User: How can a nanobody grip a patch of strands and loops where greasy side chains lie among charged ones that are costly to take out of water? The target is a DUF6941 family protein from Bacillus.

Target sequence: MPRISSFMYCAIDDEGNNEMTTSINPDYIPGNYTFYSTFSIVDLKADRSYLLRLEFKDPNEEQVFITEDQKLESPVEDKVKKKHVGVLVNFEYKNVPLKQEGLYTTAVYVDNELIGDFTIPVYKGREDNE

Starting nanobody: QVQLVESGGGLVQAGGSLRLSCAASGFTFSVYDMYWYRQAPGKEREWVAAINSGGSSTRYADSVKGRFTISRDNAKNTVYLQMNSLKPEDTAVYYCNVNMYSFNGDYKEYWGQGTQVTVSA

Structure prediction before any mutation:
């Protein structure tokens, strides 16, 4: 059973760098925003394929979006004969509608099984301008 | 390949009822929210109803609230629209819809071919 060994959200900071973040802080809510995640899926069998699917849910557990199934292709191991491999996934949350503040969740499915869900708080930026 | 096939349309008198079905294949139906839309001749397609993946949450357009009920059977990969108290203004082609993001960031909409509902006065 493949598992996620790490997961992080990333966003573009004030200096234009894409950095790990613990929250998404839009200037306005509601609005459409772009951010990122990166995660590792480990304990994949090297000689088979898997289907990856992501679902993003709002604070009321309503679906914001869900992806199509993506074939997860193991790297070619022409010099190392491993039975189990890992892959690094980078995902762009492109132009995602964020309609309210609160805790959003990415759910990760491999072969239709939920293998993890990961929270990102979303709060309007610069609320403490005092 | 994602496929959606609507059925159950037909001719019915005002005040009557119809039940539409949408058979889904080519994706894992039970994890996707499903939608019904309709399009009357010469008008833009309009949203009618939505149901979440588990079937616990439903939403309706104001024009159909109290008359239409969306439901799903995840074991049969089918979404339904029960239409009661039908009015001539409900005359339209009814479409089943599912939407997905690709991993390239592209938004993809999948539609059935539609089923005609005609409500006579």
């Amino acid at each position: 059973m493949p598992r996620i060994s790490s997961f992080m959200y990333c966003a573009i900071d004030d200096e234009g760098n894409n950095e790990m973040t613990t929250s998404i802080n839009p200037d306005y809510i509601p609005g459409n925003y772009t951010f990122y995640s990166t995660f590792s899926i480990v304990d994949l069998k090297a000689d088979r394929s898997y289907l990856l699917r992501l679902e993003f849910k709002d604070p009321n557990e309503e679906q914001v979006f869900i992806t199509e199934d993506q074939k997860l292709e193991s790297p070619v191991e022409d010099k190392v004969k491993k039975k189990h491999v890992g892959v690094l996934v980078n995902f762009e949350y492109k132009n995602v509608p964020l309609k309210q503040e609160g805790l959003y969740t990415t759910a990760v499915y491999v072969d239709n099984e939920l293998i993890g869900d990961f929270t990102i708080p979303v709060y309007k930026g610069r609320e403490d301008n005092e | 390949q994602v496929q959606l096939v609507e059925s159950g349309g037909g001719l019915v008198q005002a005040g009557g009822s119809l039940r539409l079905s949408c058979a889904a294949s080519g994706f894992t139906f039970s994890v996707y929210d499903m939608y019904w839309y309709r399009q009357a001749p010469g008008k833009e397609r309009e949203w009618v109803a939505a149901i979440n993946s588990g079937g616990s949450s439903t939403r309706y357009a104001d024009s159909v609230k109290g008359r239409f009920t969306i439901s799903r059977d995840n074991a049969k990969n089918t979404v339904y629209l029960q239409m009661n108290s039908l009015k001539p203004e409900d005359t339209a082609v009814y479409y089943c819809n599912v939407n997905m993001y690709s991993f390239n960031g592209d938004y993809k909409e999948y539609w059935g071919q539609g089923t005609q509902v005609t409500v006579s006065a």

Model: It has to cover nonpolar surface while giving buried polar groups new partners. Every structure and binding effect here is a computed prediction, not a measurement. Numbering runs sequentially along each chain, without an antibody scheme.

User: The first round is D33E, in the binder's CDR1. D33 rests against target Q63. What happens?

Model: Predicted binding is essentially unchanged, so the starting design remains the running best. E33 only grazes Q63, while binder F103 picks up target R53. A longer reach for the same charge seems to offer nothing.

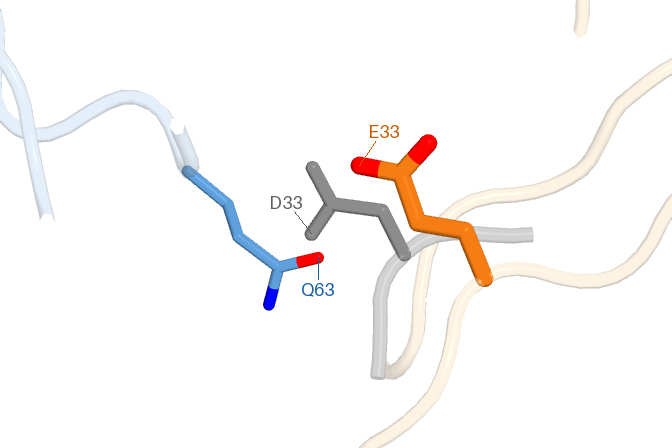
D33E beside target Q63, with the old side chain gray, the new one orange and target residues blue. These views use one predicted model apiece and draw its polar contacts as dashes; the text goes by what most predictions agree on, which may be fewer bonds.

User: What about Y32S? This CDR1 tyrosine lies against target R53 and I66 and hydrogen-bonds to the backbone of T67.

Model: Predicted affinity falls, and the replacement is dropped. The variant has no reliable placement on the target. Serine keeps a hydroxyl, but probably cannot reach as far or cover what the ring covers.

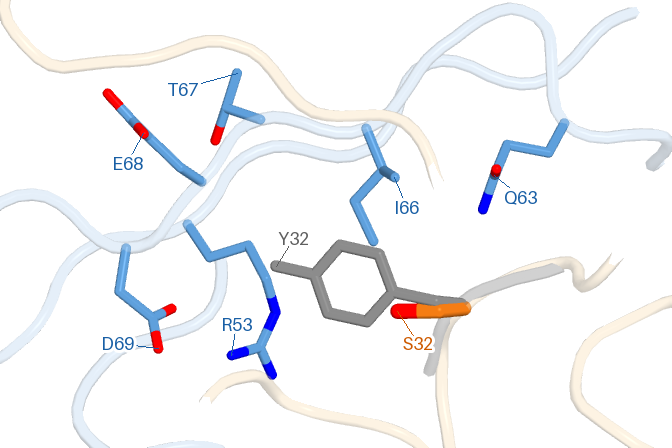
Y32S laid onto the earlier design's pose, near target R53, I66 and T67.

User: In CDR2, S57 hydrogen-bonds to target E62. How does S57L fare?

Model: It reduces predicted binding, so serine stays. Again the pose is uncertain. Leucine cannot hydrogen-bond, and is plausibly a poor neighbour for a carboxylate.

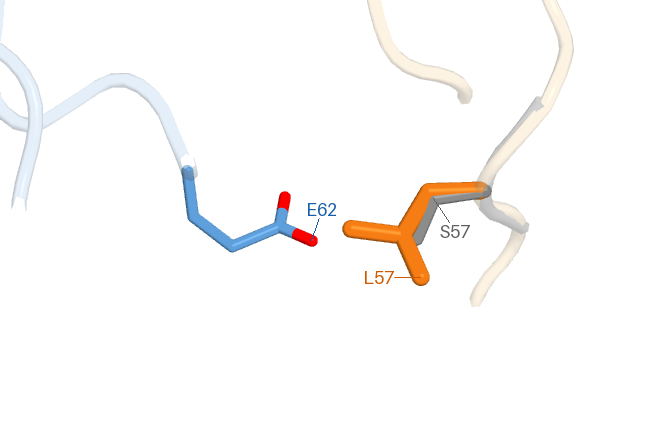
S57L laid onto the earlier design's pose, beside target E62.

User: Next is Y101R in CDR3. Y101 touches target F65 and T67, and its backbone pairs with those of I66 and E68.

Model: Predicted affinity rises sharply, making this the running best. R101 keeps those contacts and adds a hydrogen bond to the backbone of target K94, while binder F103 gains R53. Arginine's long stem can evidently stand in for the ring, and its tip can donate to a backbone carbonyl, which likely explains the gain.

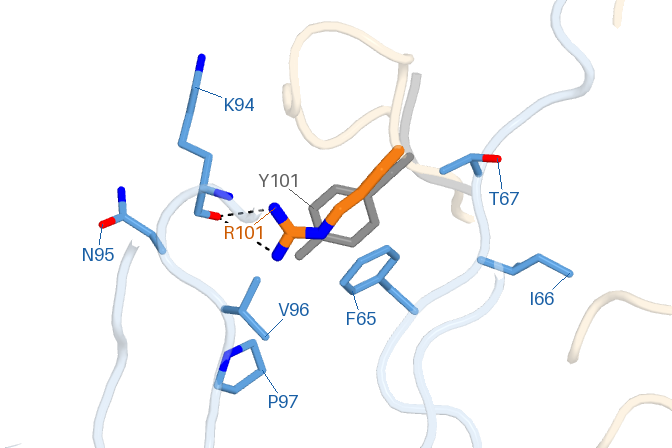
Y101R among target F65, I66, T67 and K94.

User: And T28L with N99K? In the running best, T28 in CDR1 hydrogen-bonds to target D69, and N99 in CDR3 just brushes I66.

Model: Predicted binding is improved, and both are carried forward. L28 trades the hydrogen bond for contact with target N112, K99 still only brushes I66, and binder Y110 gains a hydrogen bond to target E68. Leucine's nonpolar surface or lysine's charge near an acidic site could help, but neither is tested alone.

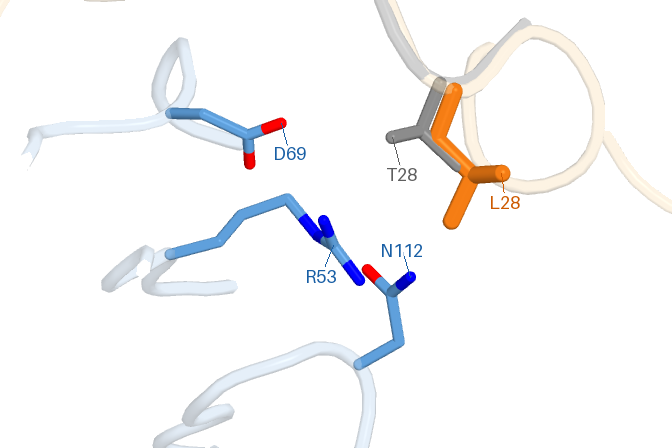
T28L near target R53, D69 and N112.

User: What of S102G with F103L, both in CDR3? S102 skims target E68 and F91, while F103 nestles among L52, R53, L54, T67, Q70 and F91.

Model: Predicted affinity holds about level, and neither is adopted. L103 retains L52, T67 and Q70, and G102 makes only glancing contacts. Binder K108 settles against target E68, while binder Y32 loses R53. The aromatic ring may be dispensable, though the paired replacements could offset each other.

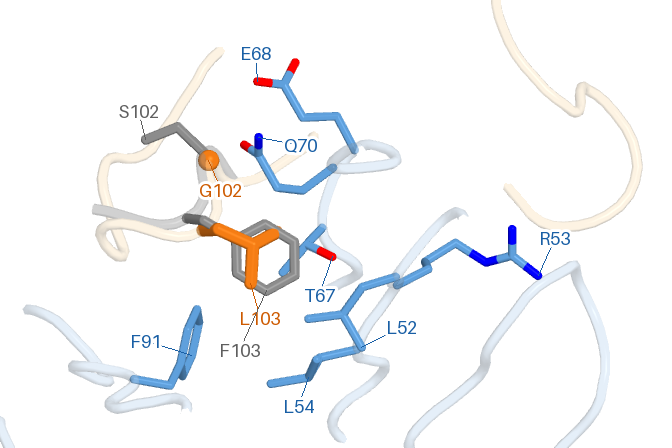
F103L and S102G near target L52, T67, E68, Q70 and F91.

User: How about S57R? In the running best, this CDR2 serine has no consistent target partner.

Model: There is no clear change in predicted binding, so the running best stands. R57 lies against target E62 and forms a salt bridge. An exposed ion pair may only repay the cost of shedding water and fixing a flexible side chain.

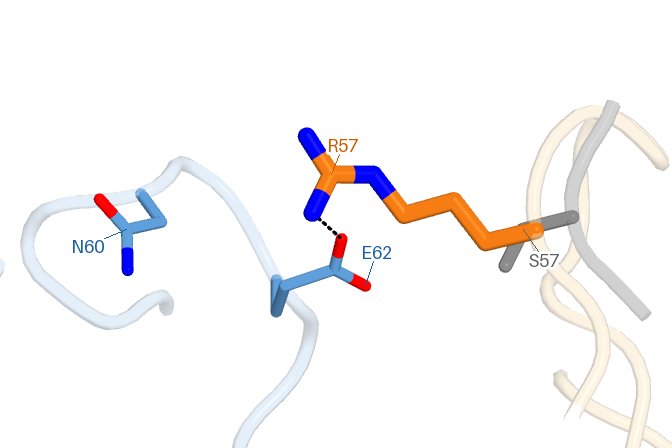
S57R beside target N60 and E62.

User: Now F103H with G105S in CDR3. F103 occupies the patch around target L52, L54 and F91, and G105 lightly touches E92 and K94.

Model: The pair lowers predicted affinity and is set aside. H103 keeps only Q70, although S105 meets F91 and hydrogen-bonds to the backbones of E92 and K94. Histidine may be too polar for this patch, or losing glycine may strain the loop.

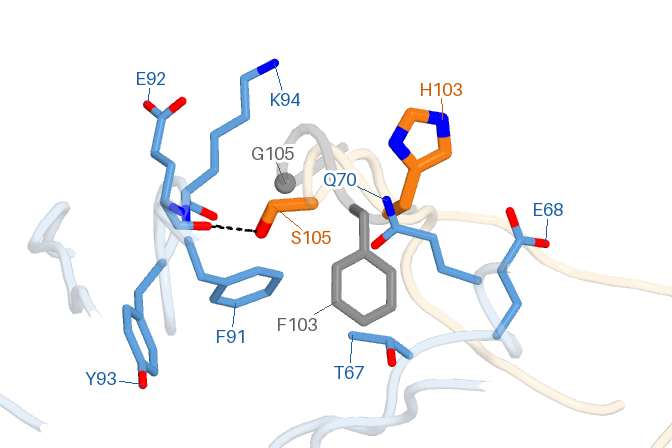
F103H and G105S near target Q70, F91, E92 and K94.

User: What about F103W with G105L, replacing that same nestled ring and lightly touching glycine?

Model: Predicted binding is greatly reduced, so neither is kept. No dependable pose emerges. Crowding is a reasonable guess, since both side chains grow, but the blame cannot be divided.

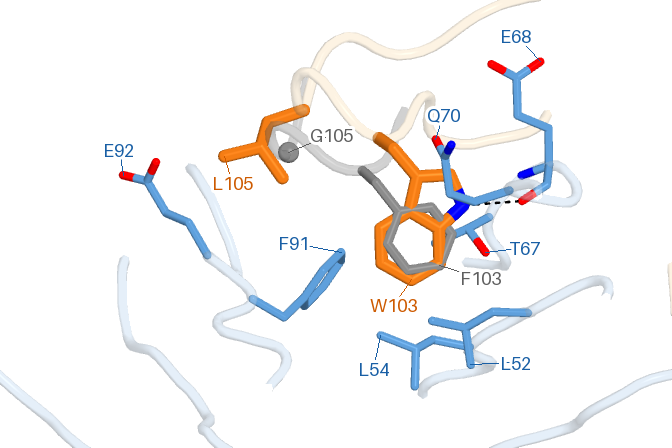
F103W and G105L near target L52, L54, F91 and E92.

User: In CDR1, V31 touches target R53 and I66, and its backbone hydrogen-bonds to Q63. What does V31L do?

Model: Predicted affinity falls, and valine stays. L31 keeps R53 and the backbone bond but loses I66. Leucine branches farther out than valine, and that shape may sit badly against I66.

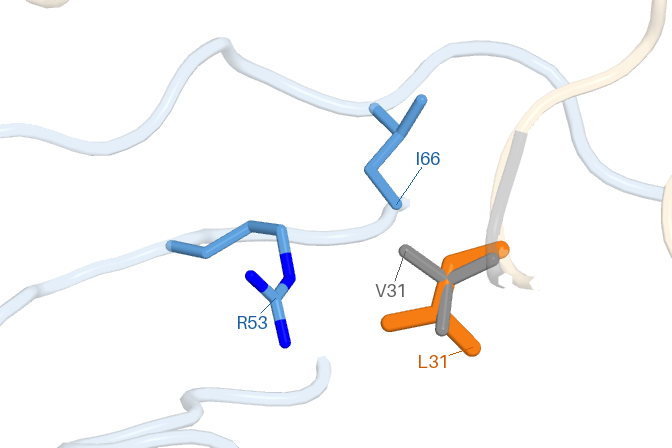
V31L beside target R53 and I66.

User: And Y32I, replacing the CDR1 ring that spans target R53 and I66 and bonds to the T67 backbone?

Model: Predicted binding is reduced, so tyrosine is retained. I32 touches only I66. Binder R101 also loses target T67, though binder Y110 gains packing against E68. Taken with the serine result, this suggests that the position needs ring and hydroxyl together.

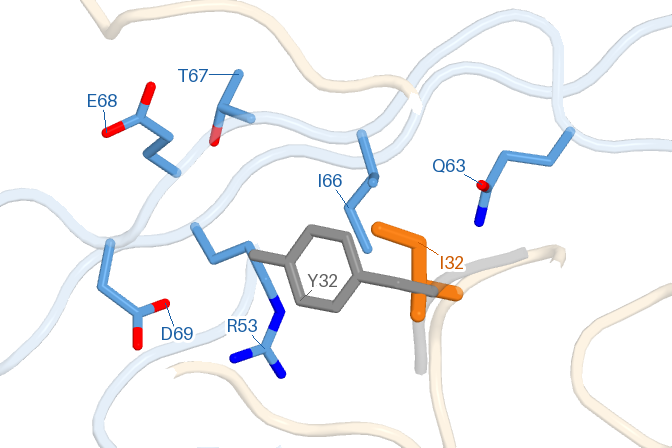
Y32I near target R53, I66 and T67.

User: What follows from L28T with R101Y, restoring the starting residues? L28 touches target N112. R101 touches F65 and T67 and bonds to the backbones of I66, E68 and K94.

Model: Predicted affinity drops steeply, and the running best is untouched. T28 makes only faint contacts with R53, D69 and N112. Y101 keeps the backbone pairing, F65 and T67, but lacks the K94 bond. This fits the earlier gain from arginine alone, though position 28 may contribute.

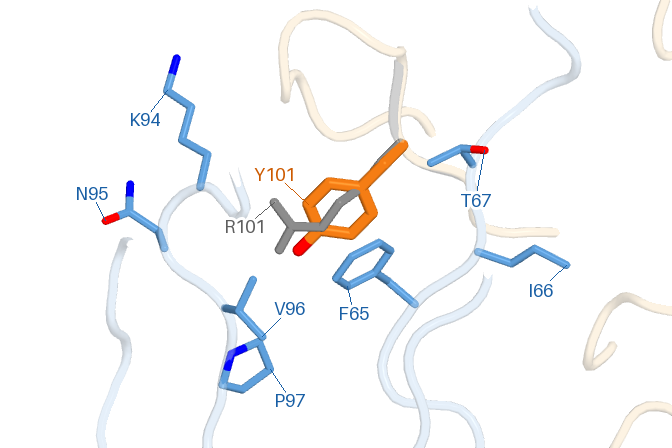
R101Y among target F65, I66, T67 and K94.

User: Take V31M in CDR1 with F103L in CDR3. V31 contacts target R53, I66 and Q63, and F103 sits in the patch around L52 and F91.

Model: Together they improve predicted binding and become the running best. M31 keeps the Q63 backbone bond and I66, gives up R53 and reaches target Y109. L103 touches L52, T67, Q70 and F91. Unbranched, flexible methionine may fit where leucine at 31 does not, but neither replacement is isolated, so the credit stays with the pair.

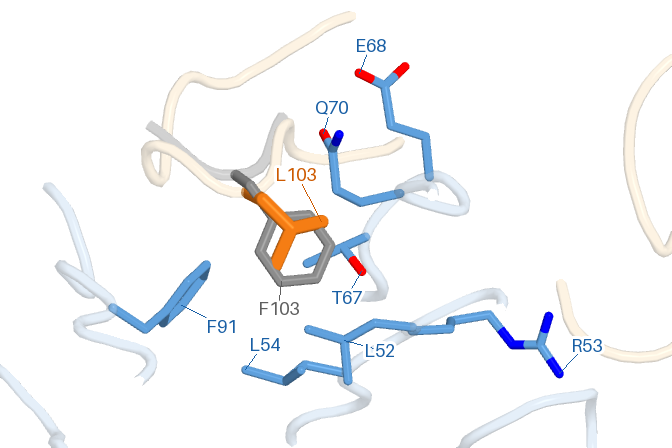
F103L among target L52, T67, Q70 and F91.

User: How do R101A and D106L fare in CDR3? R101 touches target F65 and bonds to the backbones of I66, E68 and K94. D106 forms a salt bridge with K94.

Model: The loss in predicted binding is large, and both are discarded. The complex cannot be modelled with confidence. Neither new side chain can make a polar bond to K94, which may be the cause, although their separate costs are unknown.

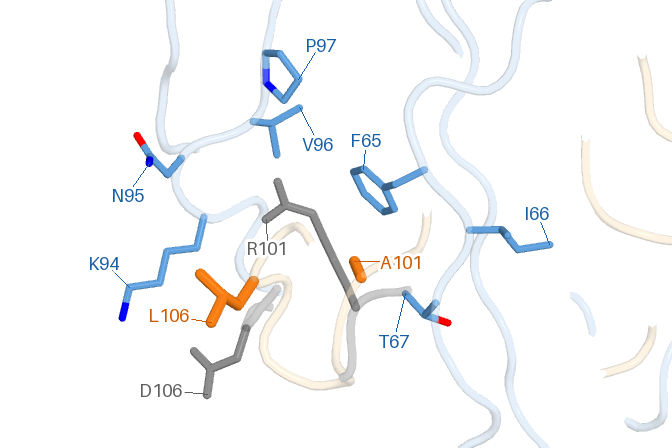
R101A and D106L near target F65, I66, T67 and K94.

User: What about G105A? This CDR3 glycine only skims target F91, E92 and K94.

Model: Predicted affinity falls sharply, so glycine stays. A105 makes fuller contact with E92 and K94, so the contacts do not explain the loss. The loop may need a backbone shape that glycine adopts most easily, which would also fit the variants carrying serine or leucine here.

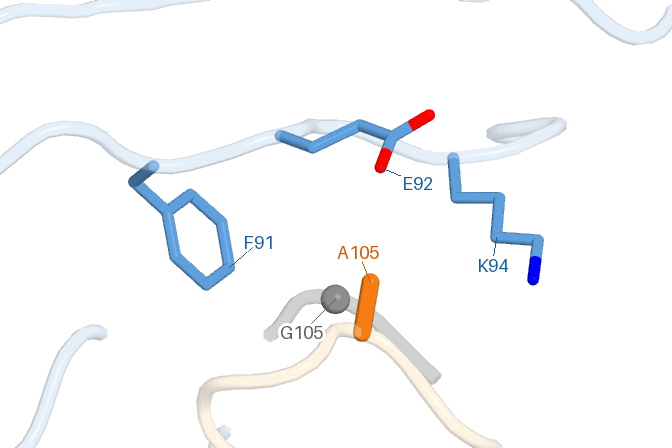
G105A beside target F91, E92 and K94.

User: Which design is best overall, and what does this target want?

Model: The best carries T28L, V31M, N99K, Y101R and F103L. Its predicted binding is greatly improved over the start, and its interface is modelled with confidence.

Final sequence: QVQLVESGGGLVQAGGSLRLSCAASGFLFSMYDMYWYRQAPGKEREWVAAINSGGSSTRYADSVKGRFTISRDNAKNTVYLQMNSLKPEDTAVYYCNVKMRSLNGDYKEYWGQGTQVTVSA

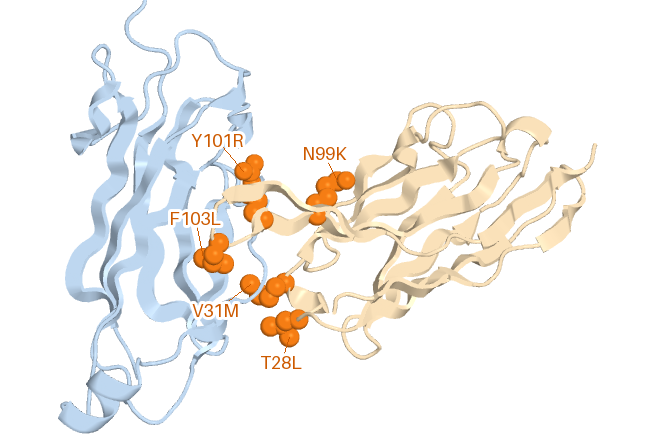
The final complex, with the target pale blue, the binder pale orange and side chains that differ from the start as orange spheres.

The predictions favor an interface carried by CDR3 and CDR1. In CDR3, they favor arginine at 101, pairing backbones with target I66 and E68 and reaching the backbone of K94. Position 103 suits leucine or phenylalanine against target L52 and F91, and 105 suits glycine. Around these, binder D106 pairs with target K94, and binder K108 and Y110 engage target E68, though none is tested alone.

In CDR1, they favor tyrosine at 32, across target R53 and I66. Methionine at 31 and leucine at 28 add nonpolar contact, but each is supported only as part of a pair, as is lysine at 99.

They argue against serine or isoleucine at 32, leucine at 31 or 57, and any added side chain at 105. Histidine and tryptophan at 103 are doubtful, though both come with a replacement at 105. A longer acid at 33 or an extra salt bridge from 57 brings no predicted gain.